Target: ATP synthase F1 subunit epsilon from Bacteroidota.

Target sequence: MILKVISAQGILFQGEVDSVTLPGTEGEFTVLRNHASLISTLEPGTVTYHHDGRSGEVQVNGGIVDVDNNVVSVCIY

Starting nanobody, numbered sequentially along its chain: EVQVVESGGGLVQPGGSLRLSCAASGFDVSKFRAGLAWYRQAPGNQHERVAIILLFGYTKYPDSVKGRFTISRDNAKNTGYLQMNSLKSEDTAVYYCARILINLATGKLSYYWGQGTQVTVSS

Computed backbone of the complex, before any changes:
Amino acid sequence: MILKVISAQGILFQGEVDSVTLPGTEGEFTVLRNHASLISTLEPGTVTYHHDGRSGEVQVNGGIVDVDNNVVSVCIY
Amino acid sequence: EVQVVESGGGLVQPGGSLRLSCAASGFDVSKFRAGLAWYRQAPGNQHERVAIILLFGYTKYPDSVKGRFTISRDNAKNTGYLQMNSLKSEDTAVYYCARILINLATGKLSYYWGQGTQVTVSS
């Protein structure tokens, strides 16, 4: 599964991940491989991702996520 | 009232091109961010997203159309476009425009769909 974090300045992160946890406006949610397609808005908070037992974080001030075909695209403010 | 109207469909030979248009009205651009997507549905199939444009002009395409289809928009005209090149018989479907409105005060998403426009690729 691929995570892309995109800002007005360009791509901030792109990499393979096993899971992504996102601060959705209706609550925190986690995306795994083969998650159904969705578009959702994000609140200010932390995007957390895991790959091979390692993790990383991106602080966001809100944004939009598009989940489609194992590509998670997060456009942040 | 939000209205979405597609146009530009028709009959074209394989290898041909069409440009679809998606005119929208009935919302206050100062209160919403608007995303744009194109979907298609052939008889007996589930609908498929063929293009989306998100924040900052970020676009996504499925592999089935990547390199052949291009989504764009003209915010001054509140109109979206889908340029379809190198058309194949498999592209025959009804094409729908979706406007994705994000309320800036609440963050709520709303989807508005047009009636669809028929694209037929046949020799």
């Amino acid at each position: 599964m691929i995570l892309k974090v995109i800002s007005a300045q360009g791509i901030l992160f792109q990499g393979e991940v096993d899971s992504v946890t996102l601060p959705g406006t209706e609550g925190e949610f986690t995306v795994l491989r083969n998650h159904a397609s969705l578009i959702s808005t994000l609140e200010p908070g932390t995007v957390t991702y895991h790959h091979d037992g390692r993790s990383g974080e991106v602080q966001v001030n809100g944004g939009i996520v598009d989940v489609d075909n194992n590509v998670v695209s997060v456009c942040i403010y | 009232e939000v209205q979405v109207v597609e146009s530009g469909g028709g009959l074209v030979q394989p290898g041909g091109s069409l440009r679809l248009s998606c005119a929208a009205s009935g919302f206050d651009v100062s209160k919403f961010r608007a995303g744009l997507a194109w979907y298609r549905q052939a008889p007996g199939n589930q609908h498929e997203r063929v293009a989306i444009i998100l924040l900052f002009g970020y676009t996504k395409y499925p592999d089935s159309v990547k390199g052949r289809f291009t989504i764009s928009r003209d915010n001054a005209k509140n109109t979206g476009y889908l340029q379809m090149n190198s058309l194949k018989s498999e592209d025959t479907a009804v094409y729908y425009c979706a406007r994705i409105l994000i309320n800036l005060a609440t963050g709520k998403l709303s989807y508005y769909w047009g009636q669809g426009t028929q694209v037929t690729v046949s020799s």

All structures here are models, and effects on binding are predicted by scoring them, not measured.

## Step 1: F56Y

Problem: The binder's Phe56, in CDR2, rests against target Ser7, Ala8, Cys75 and Ile76. What does adding a hydroxyl through F56Y do?

Solution: Predicted affinity is higher, and this variant becomes the working design. Tyr56 contacts target Ile6, Ser7, Ala8 and Ile76 and hydrogen-bonds to the Ile76 backbone. The gain likely comes from adding a polar anchor while keeping the ring.

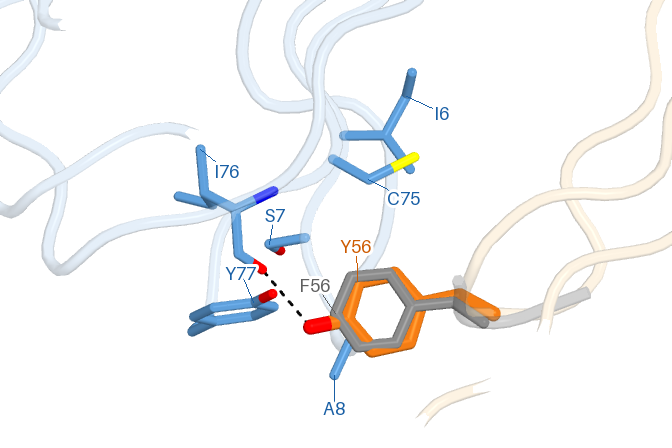
F56Y, with the old side chain gray, the new one orange and target residues, including Ser7, Ala8 and Ile76, blue. Throughout, dashed lines are the polar contacts of just the one model drawn; only those that persist from model to model count as bonds in the text.

## Step 2: L55G

Problem: CDR2 Leu55 lies against target Ile64, Cys75 and Tyr77. What happens when L55G removes its side chain?

Solution: The variant is far inferior by the score, so leucine stays. Gly55 only grazes target Cys75, probably leaving this hydrophobic patch uncovered.

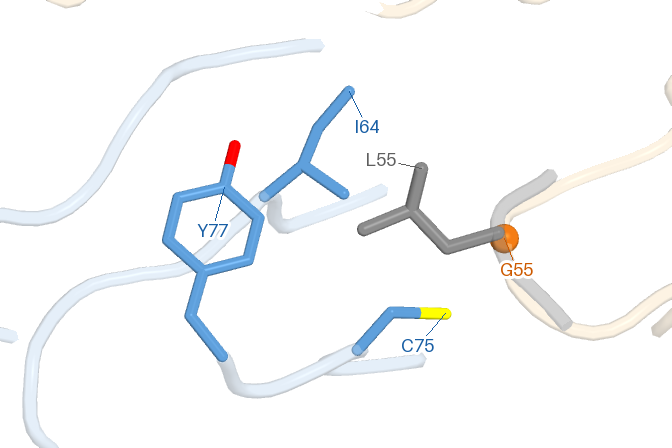
L55G beside target Ile64, Cys75 and Tyr77.

## Step 3: L54D+L55W+G107H

Problem: In CDR2, Leu54 contacts target Cys75, while Leu55 covers target Ile64, Cys75 and Tyr77. The backbone of CDR3 Gly107 hydrogen-bonds to target Thr41. How does L54D+L55W+G107H fare?

Solution: Predicted affinity is much lower, and none of the three is kept. The model cannot place this variant reliably, so contacts cannot explain the loss.

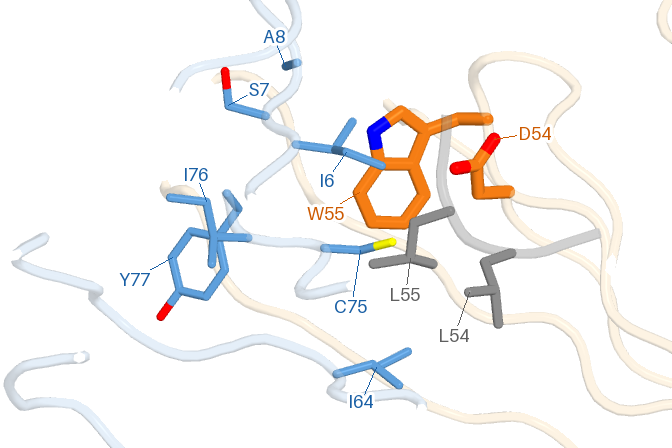
L55W and L54D near target Ile64, Cys75 and Tyr77.

## Step 4: R33H+L54H+Y111A

Problem: CDR1 Arg33 leans on target Tyr77, CDR2 Leu54 meets target Cys75, and CDR3 Tyr111 brushes target Ile39. What follows from R33H+L54H+Y111A?

Solution: By the score, the combination is far inferior and is dropped. His54 hydrogen-bonds to target Asp66, but His33 and Ala111 make no lasting contact. Binder Leu55 also loses packing, and binder Tyr58 its hydrogen bond to target Ser73, suggesting a wider disturbance of CDR2.

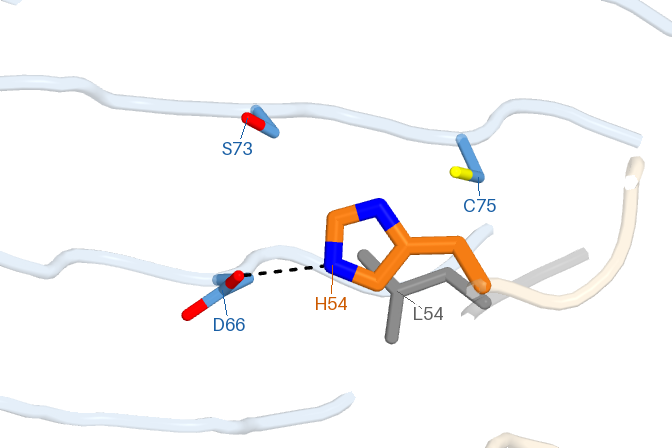
L54H beside target Asp66, Ser73 and Cys75.

## Step 5: I102S

Problem: CDR3 Ile102 sits against target Thr41 and Ile64. Does the smaller, polar side chain of I102S matter?

Solution: Predicted affinity is essentially unchanged, and the working design keeps isoleucine. Ser102 only skims target Thr41, Ile64 and Tyr77, so close packing here seems to contribute little.

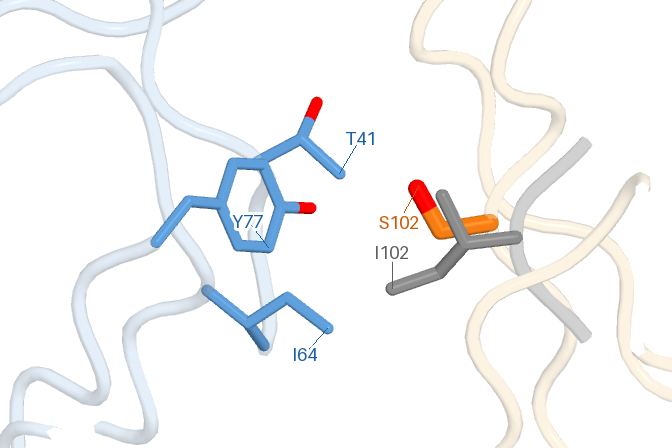
I102S among target Thr41, Ile64 and Tyr77.

## Step 6: Y58S

Problem: CDR2 Tyr58 spans target Lys4, Ile6, Ser73 and Cys75, hydrogen-bonding to Lys4 and Ser73. How does Y58S, a hydroxyl without the ring, compare?

Solution: It is far inferior by the score, and tyrosine remains. No dependable binding arrangement emerges. Serine is presumably too short to cover these target strands or reach the same partners.

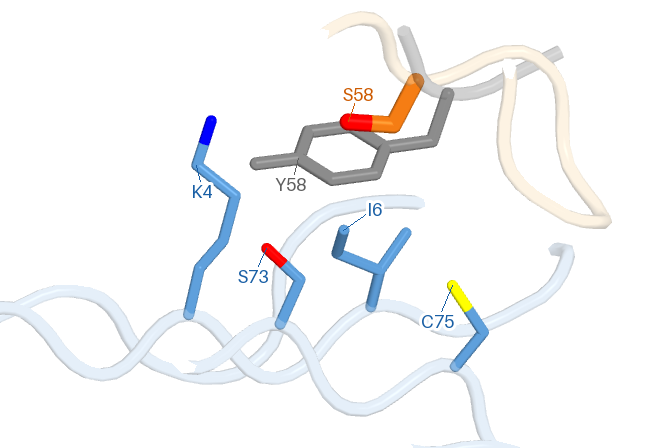
Y58S facing target Lys4, Ile6, Ser73 and Cys75.

## Step 7: L55V

Problem: CDR2 Leu55 covers target Ile64, Cys75 and Tyr77. What comes of L55V, which is shorter but still hydrophobic?

Solution: Predicted affinity is lower, so valine is not adopted. It makes only faint contact with target Ile64 and Cys75, suggesting that this patch needs reach as well as nonpolar character.

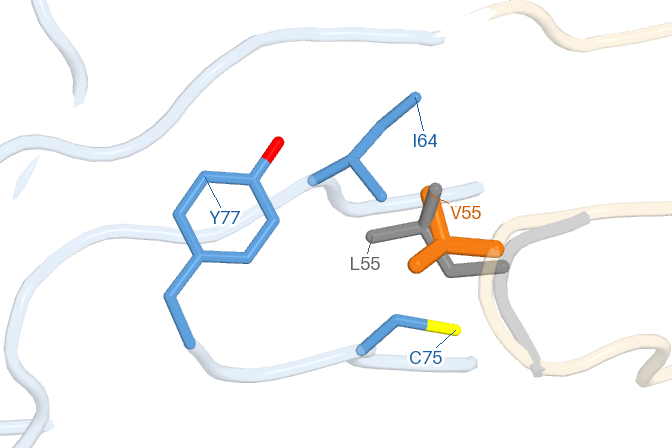
L55V near target Ile64, Cys75 and Tyr77.

## Step 8: L54H

Problem: CDR2 Leu54 rests on target Cys75. What does L54H do alone?

Solution: Leucine stays, because predicted affinity is much lower with histidine. His54 contacts target Cys75 and hydrogen-bonds to target Asp66. However, binder Leu55 loses target Cys75, and binder Tyr58 gains target Ile11 while giving up Lys4 and its bond to Ser73. Displacing these neighbours apparently costs more than the new bond returns.

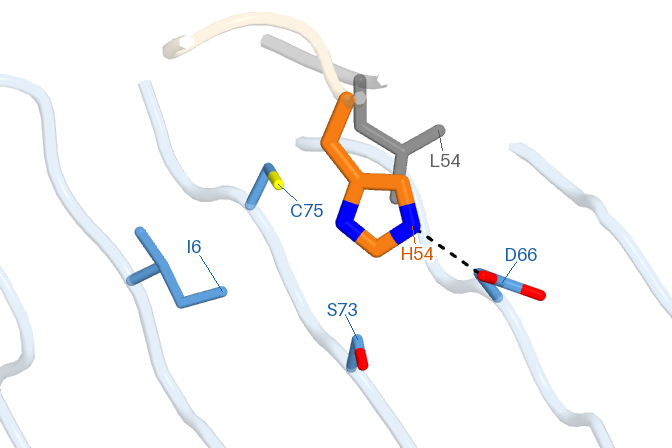
L54H with target Ile6, Asp66, Ser73 and Cys75.

## Step 9: G107N

Problem: CDR3 Gly107 holds target Thr41 through a backbone hydrogen bond. What happens when G107N adds an amide side chain?

Solution: The variant is superior by the score and becomes the working design. Asn107 keeps the backbone bond, rests against target Thr41, and adds hydrogen bonds to target Thr25, Glu43, Tyr77 and the Leu42 backbone. An amide both donates and accepts such bonds, which likely suits this polar site.

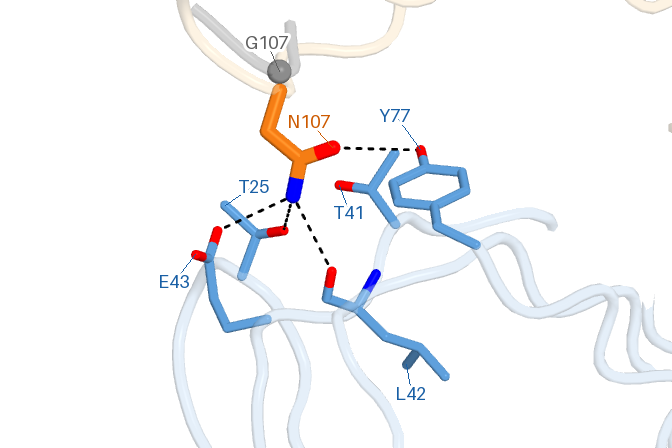
G107N among target Thr25, Thr41, Leu42, Glu43 and Tyr77.

## Step 10: R33K+Y58R+L109I

Problem: CDR1 Arg33 contacts target Tyr77, CDR2 Tyr58 spans target Lys4, Ile6, Ser73 and Cys75, and CDR3 Leu109 lines target Ile39, Ser40 and Thr41. How does R33K+Y58R+L109I compare?

Solution: Predicted affinity is far lower, and the set is discarded. Its placement on the target is uncertain. Arginine near target Lys4 could cause charge repulsion, but the three effects cannot be separated.

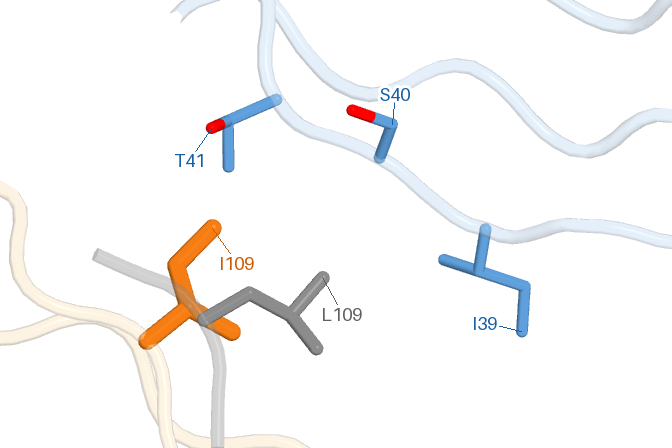
L109I laid onto the earlier design's pose, beside target Ile39, Ser40 and Thr41.

## Step 11: Y58W+K60Y+I102E

Problem: CDR2 Tyr58 and Lys60 both hydrogen-bond to target Ser73. Lys60 also forms a salt bridge with target Asp66 and bonds to the target backbone at Asp66 and Val71. CDR3 Ile102 meets target Thr41 and Ile64. What does Y58W+K60Y+I102E do?

Solution: The score marks it far inferior, leaving the working design unchanged. No reliable complex is modelled. Losing the lysine's charge and bonding network is one plausible cause, though it is not tested alone.

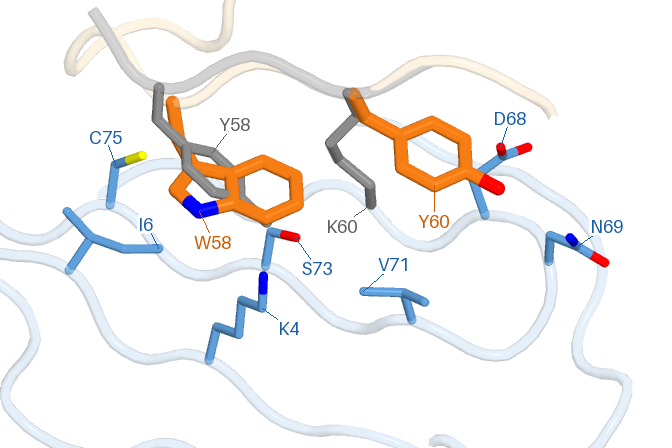
Y58W and K60Y laid onto the earlier design's pose, near target Lys4, Val71 and Ser73.

## Step 12: L55W

Problem: CDR2 Leu55 contacts target Ile64, Cys75 and Tyr77. How does the larger ring system of L55W fare alone?

Solution: Predicted affinity is much lower, and leucine is retained. Trp55 keeps those partners and adds target Gly63, but binder Tyr56 loses packing against target Ile76, and binder Tyr58 against target Cys75. Its bulk probably crowds them. With glycine and valine also inferior, the site appears to favor leucine's size.

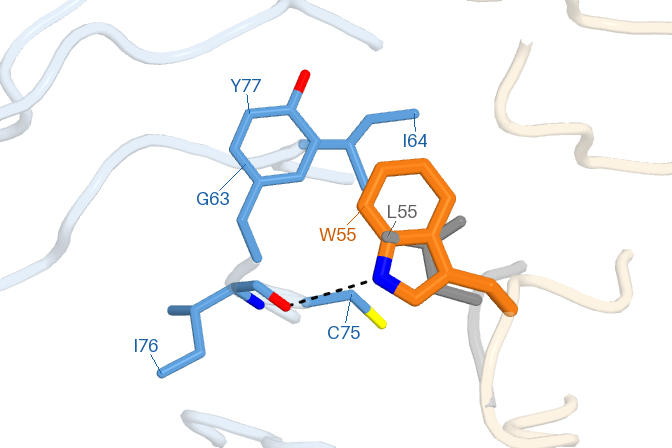
L55W against target Gly63, Ile64, Cys75 and Tyr77.

## Step 13: Y56I+I100F+N107T

Problem: CDR2 Tyr56 covers target Ile6 through Ala8 and bonds to the Ile76 backbone. In CDR3, Ile100 grazes target Ile39, and Asn107 bonds to target Thr25, Thr41, Leu42, Glu43 and Tyr77. What follows from Y56I+I100F+N107T?

Solution: The trio is far inferior by the score and is set aside. Phe100 settles against target Ile39, but Ile56 lacks the Ile76 bond, and Thr107 keeps only its backbone bond to target Thr41. The lost hydrogen bonds may explain the decline, though no single substitution can be blamed.

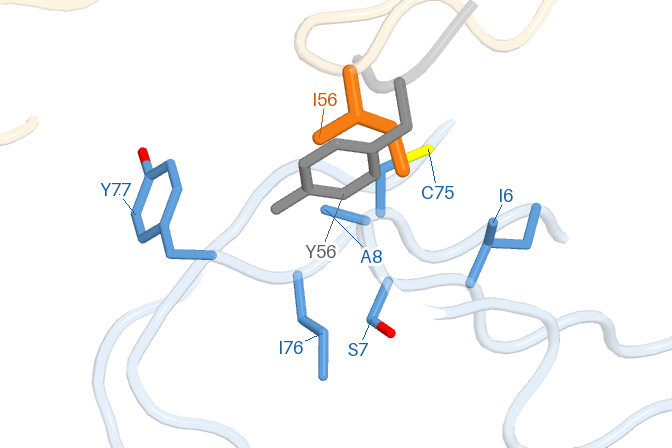
Y56I near target Ile6, Ser7, Cys75 and Ile76.

## Step 14: Y56M

Problem: CDR2 Tyr56 contacts target Ile6, Ser7, Ala8 and Ile76. What happens with the flexible, nonpolar side chain of Y56M?

Solution: Predicted affinity is far lower, so tyrosine stays. Met56 touches target Ser7, Ala8 and Cys75 but loses Ile6 and Ile76, including the backbone bond. Both a rigid ring and its hydroxyl probably matter here.

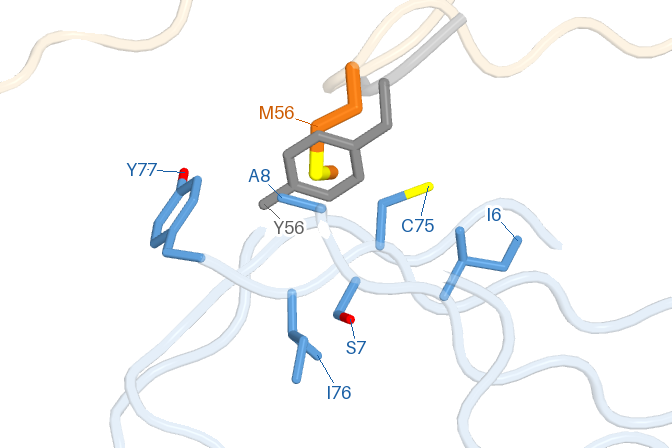
Y56M beside target Ser7, Ala8, Cys75 and Ile76.

## Step 15: L36M+G57D+Y111F

Problem: CDR1 Leu36 and CDR2 Gly57 have no consistent target partners, and CDR3 Tyr111 only brushes target Ile39. How does L36M+G57D+Y111F fare?

Solution: Predicted affinity is higher, and all three enter the working design. Phe111 rests on target Ile39, and binder Leu109 gains target Ile64, although binder Asn107 loses its bond to target Thr25. Met36 and Asp57 make no lasting contact. Closer hydrophobic packing may be responsible, but the credit belongs to the set.

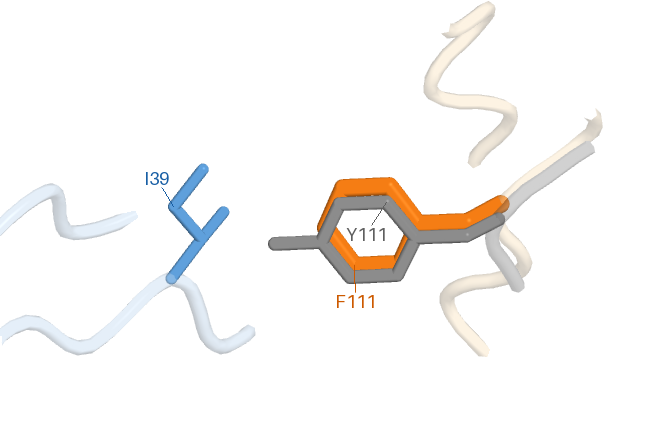
Y111F beside target Ile39.

## Step 16: N107T

Problem: CDR3 Asn107 hydrogen-bonds to target Thr41, Glu43, Tyr77 and the Leu42 backbone. What does the branched, still polar side chain of N107T do alone?

Solution: Threonine is inferior by the score, so asparagine remains. Thr107 only skims target Thr25 and Thr41, and binder Leu109 loses target Ile64. A shorter side chain with one hydroxyl likely cannot bridge the amide's partners.

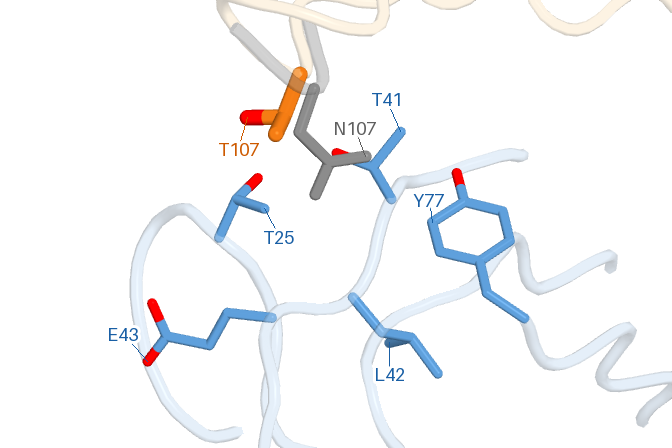
N107T among target Thr25, Thr41, Glu43 and Tyr77.

## Step 17: I100M

Problem: CDR3 Ile100 lightly touches target Ile39 and Ile64. What changes with the longer, unbranched side chain of I100M?

Solution: The two are about level by the score, and isoleucine stays. Met100 lies against target Ile39, while binder Leu109 loses target Thr41 and Ile64, so gain and loss may cancel.

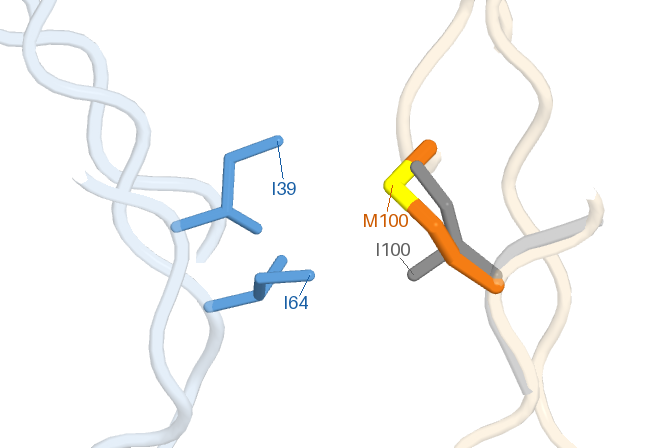
I100M near target Ile39 and Ile64.

## The final design

The best design carries F56Y+G107N+L36M+G57D+Y111F. Its predicted affinity is far higher than the starting nanobody's, and its interface is modelled with confidence.

Final sequence: EVQVVESGGGLVQPGGSLRLSCAASGFDVSKFRAGMAWYRQAPGNQHERVAIILLYDYTKYPDSVKGRFTISRDNAKNTGYLQMNSLKSEDTAVYYCARILINLATNKLSFYWGQGTQVTVSS

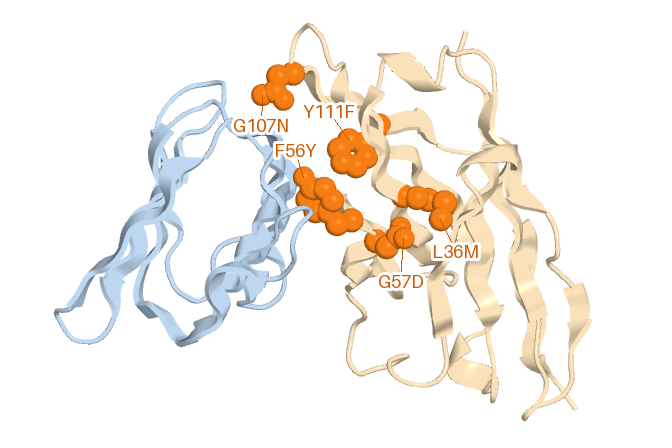
The final complex, with the target pale blue, the binder pale orange and side chains that differ from the start as orange spheres.

## What this target wants

The predictions favor a closely fitted CDR2 around target Cys75: leucines at binder positions 54 and 55, and tyrosines at 56 and 58 that combine packing with hydrogen bonds. Binder Lys60 and framework Arg49 supply positive charge to target Asp66, with Arg49 also reaching target Asp68, though neither is tested alone.

In CDR3, they favor an asparagine at 107 for the polar site around target Thr41 and Glu43. Nonpolar residues at 109 and 111 cover target Ile39, although their separate contributions are unresolved. Binder positions 100 and 102 appear more tolerant, accepting methionine and serine respectively.

The predictions argue against shrinking or greatly enlarging binder Leu55, removing the ring at 56 or 58, shortening 107 to threonine, or gaining a hydrogen bond at 54 at the expense of neighbouring contacts.